Engineer: The target is the bacterial UPF0102 protein C4541_11815.

Target sequence: MGLFNRKIGGFGEDIAEAFLKKKGYRILATNFYTPYGELDIIALEDDTLAFIEVKTRRTMKYDVPFASITEQKQKKIVRSALFYLSSCDIAFDEYRFDAVSIMFSRSGQCPNIEIIRNAFEAGEQVIL

Starting binder sequence: DFRRRAARIRREFFEERERLIFQLLRELNEIRAKVPREERREARKRALRRIKRKFERLIAEFEEEMRRLRRQ

The predicted pose of the binder on its target:
Amino acid sequence: MGLFNRKIGGFGEDIAEAFLKKKGYRILATNFYTPYGELDIIALEDDTLAFIEVKTRRTMKYDVPFASITEQKQKKIVRSALFYLSSCDIAFDEYRFDAVSIMFSRSGQCPNIEIIRNAFEAGEQVIL
Amino acid sequence: DFRRRAARIRREFFEERERLIFQLLRELNEIRAKVPREERREARKRALRRIKRKFERLIAEFEEEMRRLRRQ
């Protein structure tokens, strides 16, 4: 366990987890490691299984639209999610890939948090 | 010779694992596209069970091949 080494890097993921719980998500796992990479948060929103990528940003000057998850990162997330599905026994109606965008201010104010449902879809092209 | 054989066994394992991952994605996408919503949960369960068995067989075969190689 690298708690000390993750103090700064894990701050955004802790915020995302707390925010998701407040919004009614049930957290199943955090920092789930697979041969293809790490899944930041795995959660249920009702009966939908969500694989959630946490993205942190800093800006104080103007609104910055959510930057999409790169194609390379999407490949890793999808492969990791399919690996999770092949090894877990969770009941669900649907699955999807979400993102949580956290914008920190340099002044230390409360961050702005946004959930982006269906940030991308897992087409065959994503894992090629 | 040992390292070359081991590398081939690992490569074949990784390639087959990738094929199974791709197969699972195709099956899940087909279920979403073609299966009525109220039947999707059971259809996914069947697909996952089948794929899990294939993964288990793949891992077992890989482990057996590596054991055989080490005995030589």
């Amino acid at each position: 366990m690298g708690l000390f080494n993750r103090k700064i890097g894990g701050f955004g993921e802790d915020i995302a987890e707390a925010f998701l719980k407040k919004k009614g998500y049930r957290i199943l796992a955090t920092n789930f490691y697979t041969p293809y990479g790490e899944l930041d948060i795995i959660a249920l929103e009702d009966d939908t299984l969500a694989f959630i990528e946490v993205k942190t940003r800093r800006t104080m000057k103007y609104d910055v639209p959510f930057a999409s998850i790169t194609e390379q990162k999407q490949k890793k997330i999808v492969r990791s999610a399919l690996f999770y599905l092949s090894s877990c026994d969770i009941a669900f109606d649907e699955y999807r890939f979400d993102a949580v965008s956290i914008m920190f201010s340099r002044s230390g104010q409360c961050p702005n948090i946004e959930i982006i449902r269906n940030a991308f879809e897992a087409g065959e092209q994503v894992i090629l | 010779d040992f390292r070359r054989r081991a590398a081939r066994i690992r490569r074949e394992f990784f390639e087959e694992r990738e094929r199974l991952i791709f197969q699972l994605l195709r099956e899940l996408n087909e279920i979403r596209a073609k299966v009525p919503r109220e039947e999707r949960r059971e259809a996914r369960k069947r697909a996952l069970r089948r794929i899990k068995r294939k993964f288990e067989r793949l891992i077992a075969e890989f482990e057996e091949e590596m054991r055989r190689l080490r005995r030589q």

Analyst: All structures and binding changes here are computed predictions, not laboratory measurements.

Engineer: Should I expect R to A at binder position 17, with F to L at 22, to leave binding intact or change it?

Analyst: Change it, for the worse, by prediction. In the binder's first helix, R17 lies against target P35 and Y36 and hydrogen-bonds to Y36, while F22 rests on target E124, I127 and L128. Both smaller replacements only graze the target, and binder E18 also loses its hydrogen bond to Y36. The edits come together, so I cannot separate their effects.

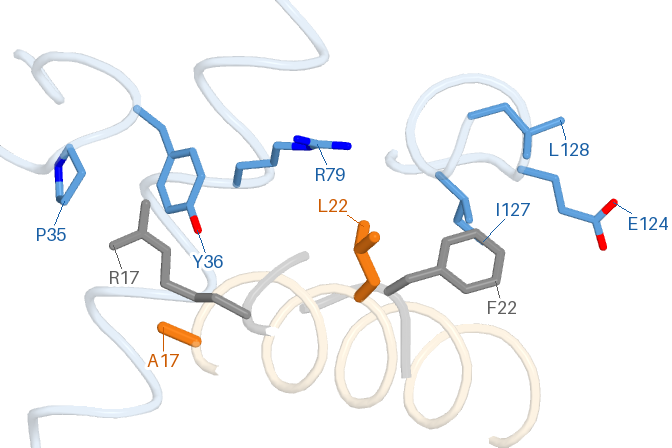
Binder edits R to A at 17 and F to L at 22 near target P35, Y36 and I127, with old side chains gray, new ones orange and target residues blue. In every panel, a dashed line is a polar contact in that particular model; the text follows the consensus of the predictions, so the two can differ.

Engineer: How does L to V at 24, with K to A at 52, compare with the current lead, our starting design?

Analyst: Its predicted affinity falls far short, and no reliable bound arrangement emerges. Binder L24 touches target L82, while K52, in the second helix, lies along target S86 and S87 and hydrogen-bonds to the C88 backbone. Shortening either could put its partners out of reach.

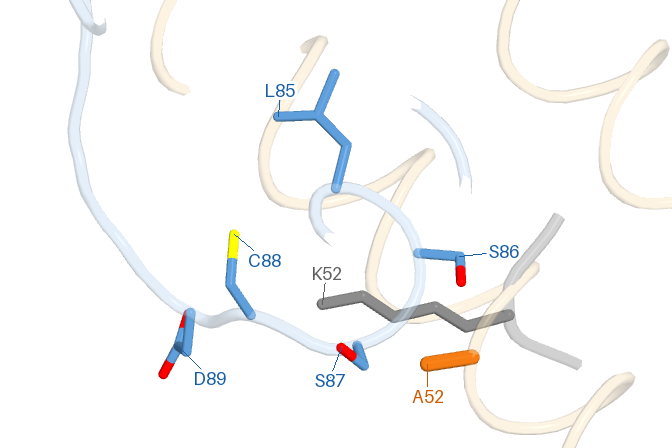
K to A at binder position 52, beside target S86, S87 and C88.

Engineer: What does R to K at 41 do to binding?

Analyst: Nothing, going by the prediction. Binder R41 forms salt bridges with target D47 and D93, whereas lysine merely brushes target A91, F92 and D93. Those bridges appear dispensable.

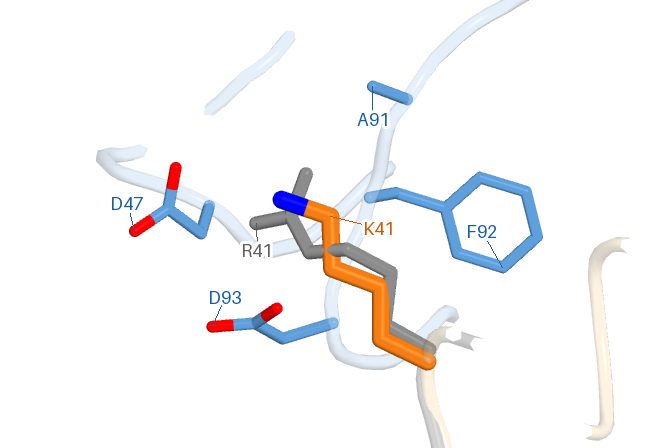
R to K at binder position 41, near target D47 and D93.

Engineer: Say we put in L to Q at 28 and K to N at 52. Gain, loss, or no real change?

Analyst: A large predicted loss, with no dependable complex. Binder L28 sits against target Y95, where a polar amide may suit the ring less well. Asparagine at 52 may be too short to reach the target's C88 backbone. Either could be responsible.

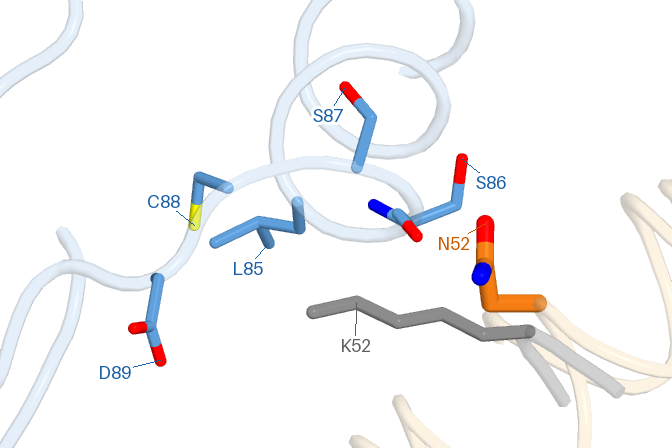
K to N at binder position 52, near target S86, S87 and C88.

Engineer: Would F to Y at 22 plus L to F at 25 leave binding as it is?

Analyst: No, it is predicted to become much worse, and the binder finds no convincing placement. Binder L25 fits among target L82, A122 and I127, so a rigid ring might crowd that spot. The hydroxyl added at 22, near target I127, could also contribute.

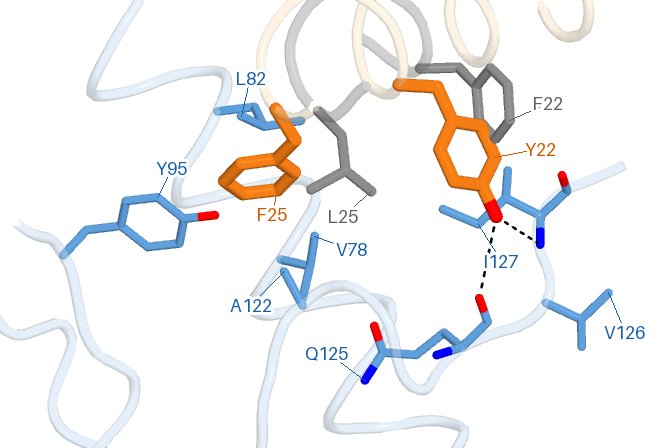
F to Y at binder position 22 and L to F at 25, near target L82, A122 and I127.

Engineer: How does K to W at 52 alone measure up to the current lead?

Analyst: Far below it in predicted affinity, with no trustworthy docking. This mutant isolates position 52. Tryptophan is bulky and uncharged, and probably cannot imitate the flexible lysine reaching past target S86 and S87 to the C88 backbone.

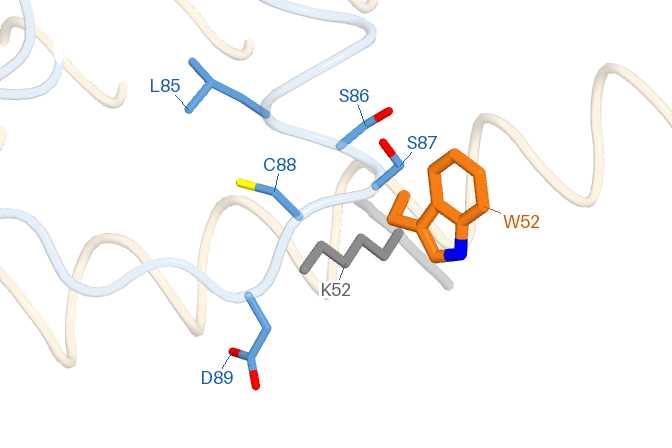
K to W at binder position 52, beside target S86, S87 and C88.

Engineer: Give me a short verdict on F to D at 55.

Analyst: A predicted decline. Binder F55 covers target S86, while aspartate makes no lasting contact. Binder R17 and E18 also lose their hydrogen bonds to target Y36, suggesting that the ring helps seat the binder as a whole.

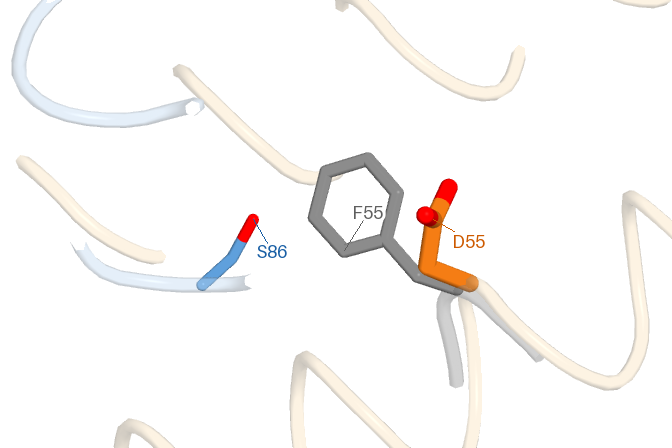
F to D at binder position 55, opposite target S86.

Engineer: Suppose we make N to E at 29 and R to V at 41. Gain, loss, or neither?

Analyst: Loss, as modelled. Position 29 trades a hydrogen bond to the target's A122 backbone for one to Y95. V41 touches target D93 but cannot form salt bridges. Binder F22 and L25 also slip off target I127, and K52 off S86. That wider loosening may matter, though neither edit is isolated.

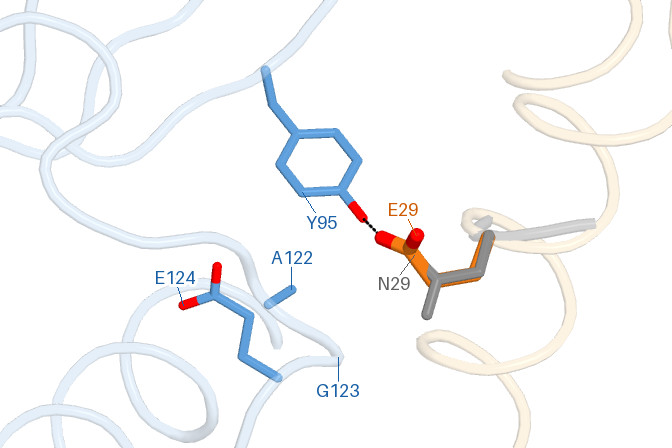
N to E at binder position 29, near target Y95 and A122.

Engineer: Should binding survive L to A at 24 unchanged?

Analyst: No, expect it to be much worse, with no credible bound structure. Binder L24 meets L82 on a target helix, and alanine removes most of the side chain making that contact. I infer that hydrophobic reach matters here, which also fits the earlier valine mutant.

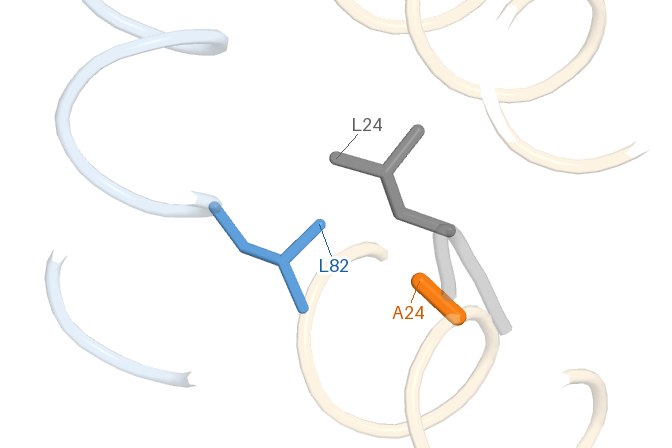
L to A at binder position 24, facing target L82.

Engineer: Where does R to K at 26, with R to A at 41, stand against the current lead?

Analyst: It matches it closely in predicted affinity. K26 still touches target E124 but loses the salt bridge. A41 touches target D93 and gives up the bridges to D47 and D93, while binder F22 leaves target L128. These charge pairs seem to add little, perhaps because water competes for them.

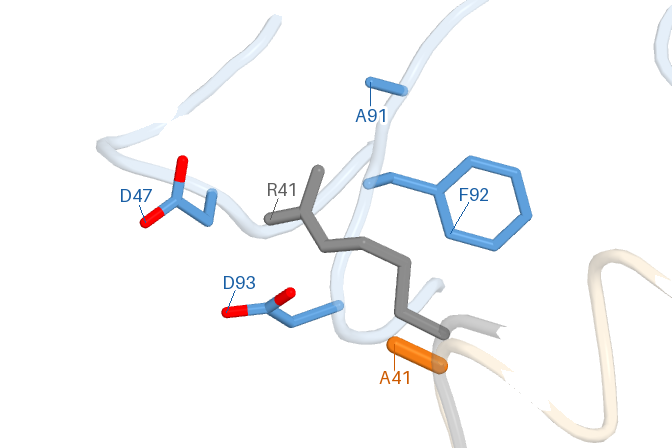
R to A at binder position 41, near target D47 and D93.

Engineer: Briefly, what is the consequence of R to T at 17?

Analyst: A steep predicted decline, leaving the placement uncertain. Threonine is probably too short to replace arginine against target P35 and Y36, and its branching suits helices poorly. That might be why it fares worse than the earlier mutant containing alanine here.

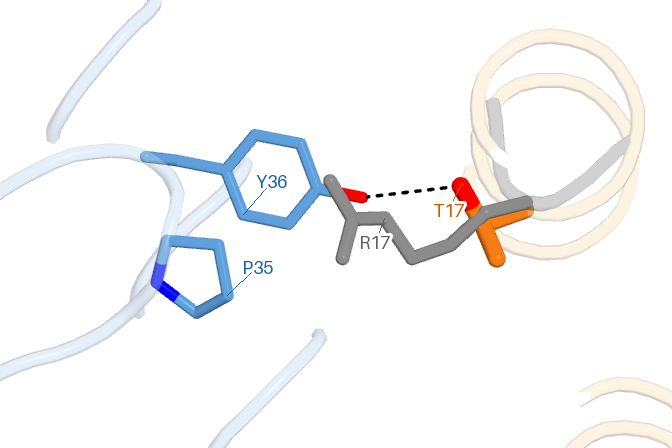
R to T at binder position 17, beside target P35 and Y36.

Engineer: Say we introduce L to D at 48. Gain, loss, or no real change?

Analyst: A heavy loss is predicted, and no well-defined complex forms. Binder L48, in the second helix, nestles against target L85 and F92. Aspartate would press a charge into that oily patch, probably shedding water with nothing to compensate.

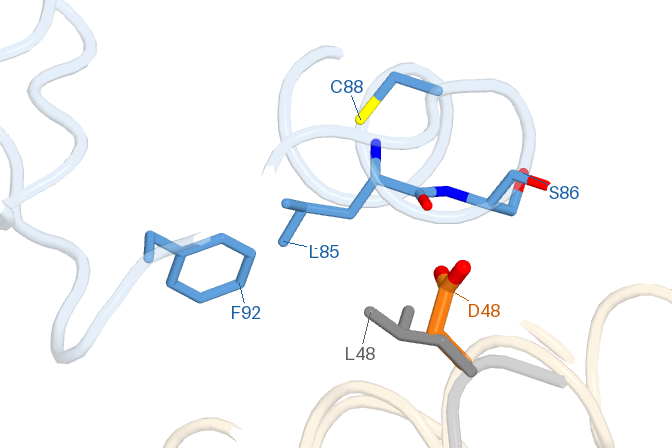
L to D at binder position 48, overlaid on the earlier design's pose near target L85 and F92.

Engineer: Does F to L at 22, with R to A at 32, preserve binding or alter it?

Analyst: It is predicted to preserve it. L22 keeps contact with target I127. A32 gives up a salt bridge to target E94 and a hydrogen bond to the Y95 backbone, apparently at little cost. Since leucine is tolerated here, the edit at 17 becomes the likelier cause of the first mutant's decline.

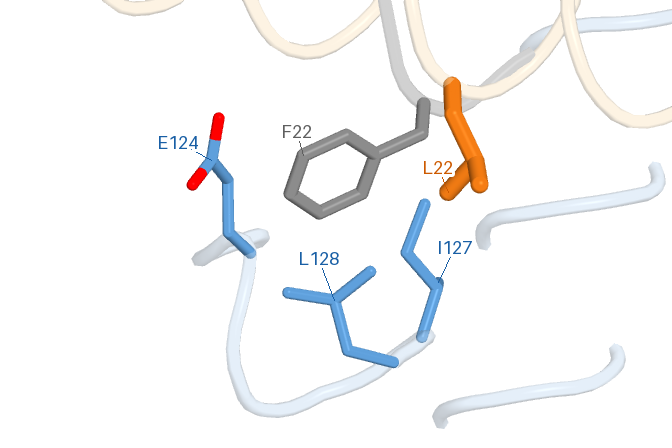
F to L at binder position 22, near target E124, I127 and L128.

Engineer: How does K to R at both 45 and 52 compare with the current lead?

Analyst: It outperforms it in predicted affinity and becomes the current lead. Position 45 has no persistent target contact before or after. R52 keeps the hydrogen bond to the target's C88 backbone and adds one to the L85 backbone, plus a salt bridge to D89. Binder R17's hydrogen bond to target Y36 drops out. Arginine's broad, donor-rich tip at 52 is a plausible explanation, but the pairing leaves that unproven.

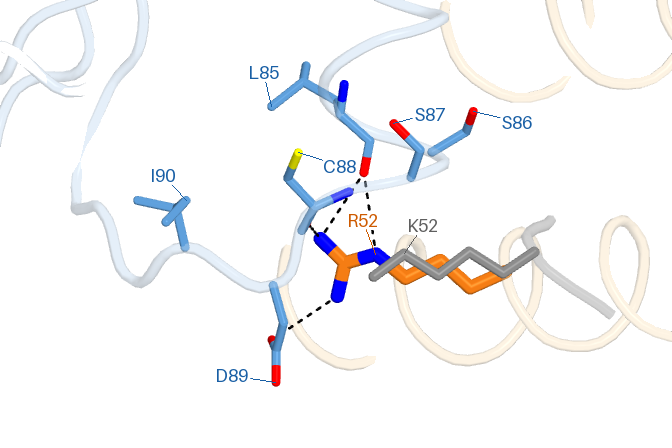
K to R at binder position 52, near target L85, C88 and D89.

Engineer: A verdict on R to N at 44?

Analyst: Improvement, by prediction, so this joins the current lead. Asparagine surrenders the salt bridge to target E94, keeps the hydrogen bond to the D93 backbone and settles against F92. Binder R17 regains its bond to target Y36, R32 leans on Y95, and R41 bridges to D47. The shorter polar side chain may let the surfaces fit more closely.

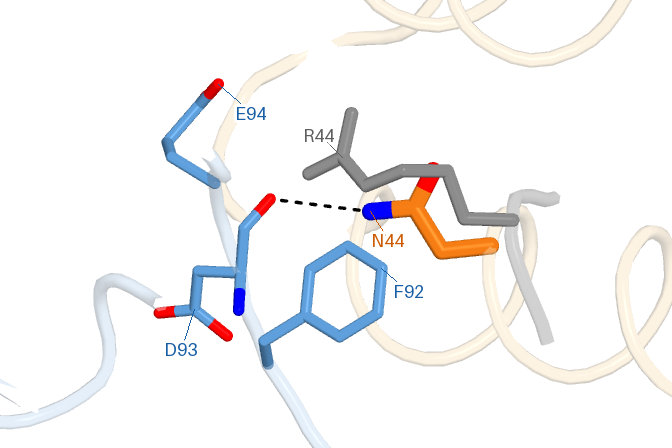
R to N at binder position 44, beside target F92, D93 and E94.

Engineer: If we add L to H at 48, is that a gain, a loss, or neither?

Analyst: A large modelled loss. Histidine hydrogen-bonds to the target's I90 backbone and touches I90 and F92, but abandons L85. Binder R52 also loses its bond to the L85 backbone, despite new contacts nearby. As with aspartate, polarity seems a poor exchange for leucine's hydrophobic fit.

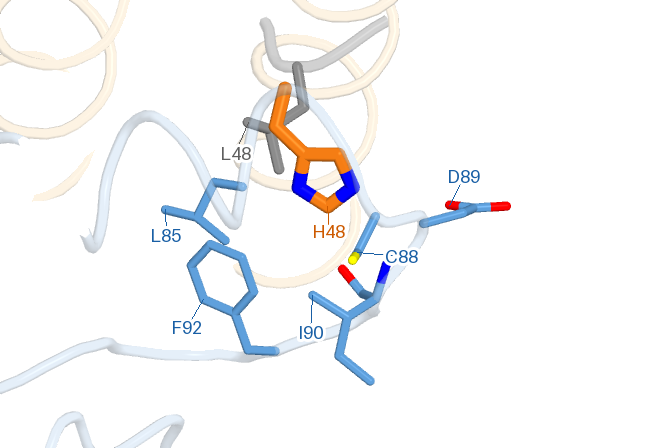
L to H at binder position 48, near target L85, I90 and F92.

Engineer: Should I expect I to L at 21, with N to L at 29, to change binding?

Analyst: Yes, for the better in the prediction, and both edits enter the current lead. L21 contacts target Y36 and L82 just as isoleucine does. L29 loses the hydrogen bond to the target's A122 backbone and only skims Y95 and A122. The contacts don't explain the gain, though leucine generally favors helices more than either residue it replaces.

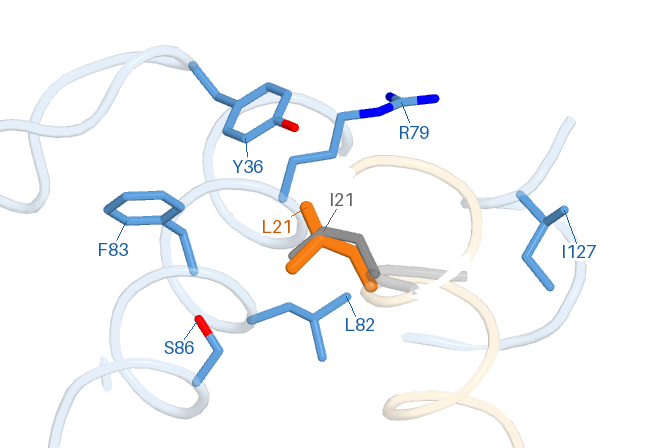
I to L at binder position 21, near target Y36 and L82.

Engineer: How does L to R at 28 fare against the current lead?

Analyst: Its predicted affinity is far lower, with no reliable binding geometry. A long, charged side chain replaces the leucine resting on target Y95. Together with the earlier glutamine mutant, this suggests the spot needs a nonpolar residue.

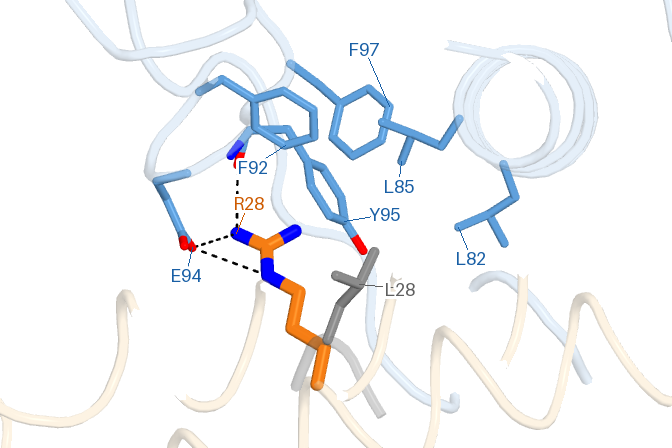
L to R at binder position 28, near target L82, F92 and Y95.

Engineer: In short, what effect does E to D at 18, with F to M at 22, have?

Analyst: Essentially none on predicted binding, so the current lead stays. D18 keeps the hydrogen bond to target Y36 but loses the salt bridge to R79. M22 keeps contact with target I127 and also reaches R79. Both positions seem to accept similar chemistry, although the effects could be offsetting.

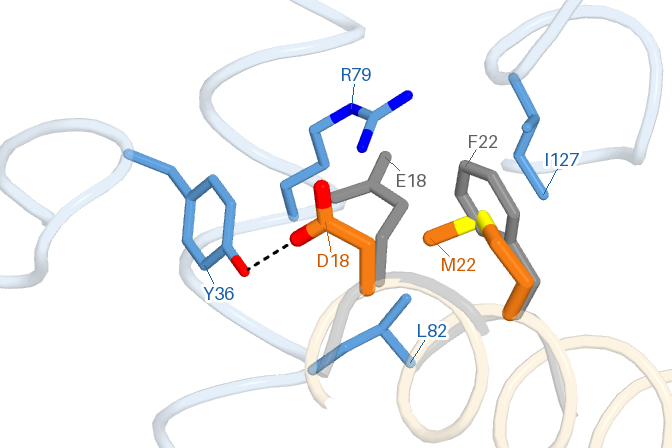
E to D at binder position 18 and F to M at 22, near target Y36, R79 and I127.

Engineer: Which design is best overall?

Analyst: The one carrying I to L at 21, N to L at 29, R to N at 44, and K to R at 45 and 52. It is predicted to bind far better than the start, with a confidently modelled interface.

Final binder sequence: DFRRRAARIRREFFEERERLLFQLLRELLEIRAKVPREERREANRRALRRIRRKFERLIAEFEEEMRRLRRQ

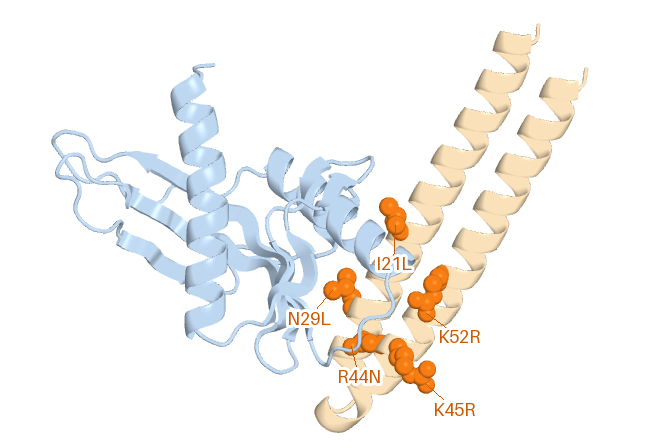
The final complex, with the target pale blue, the binder pale orange and side chains that differ from the start as orange spheres.

Engineer: What does this target want from a binder?

Analyst: The predictions favor a hydrophobic center built from binder leucines: L24 on target L82, L28 on Y95, and L48 on L85 and F92. L21 and L25 add cover over target L82, and F55 lies on target S86.

Around that center, they favor long, positive side chains at binder 17, toward target P35 and Y36, and at 52, toward the C88 backbone. Asparagine at 44 suits the backbone around target F92 and D93. Binder 22 accepts phenylalanine, leucine or methionine in the combinations tried, and the salt bridges from binder 18, 26, 32 and 41 look expendable.

The predictions argue against shrinking binder 17 or 24, putting polar or charged groups at 28 or 48, and placing aspartate at 55 or tryptophan at 52. Short residues at 52 and a ring at 25 are also suspect, though they appear only in paired edits.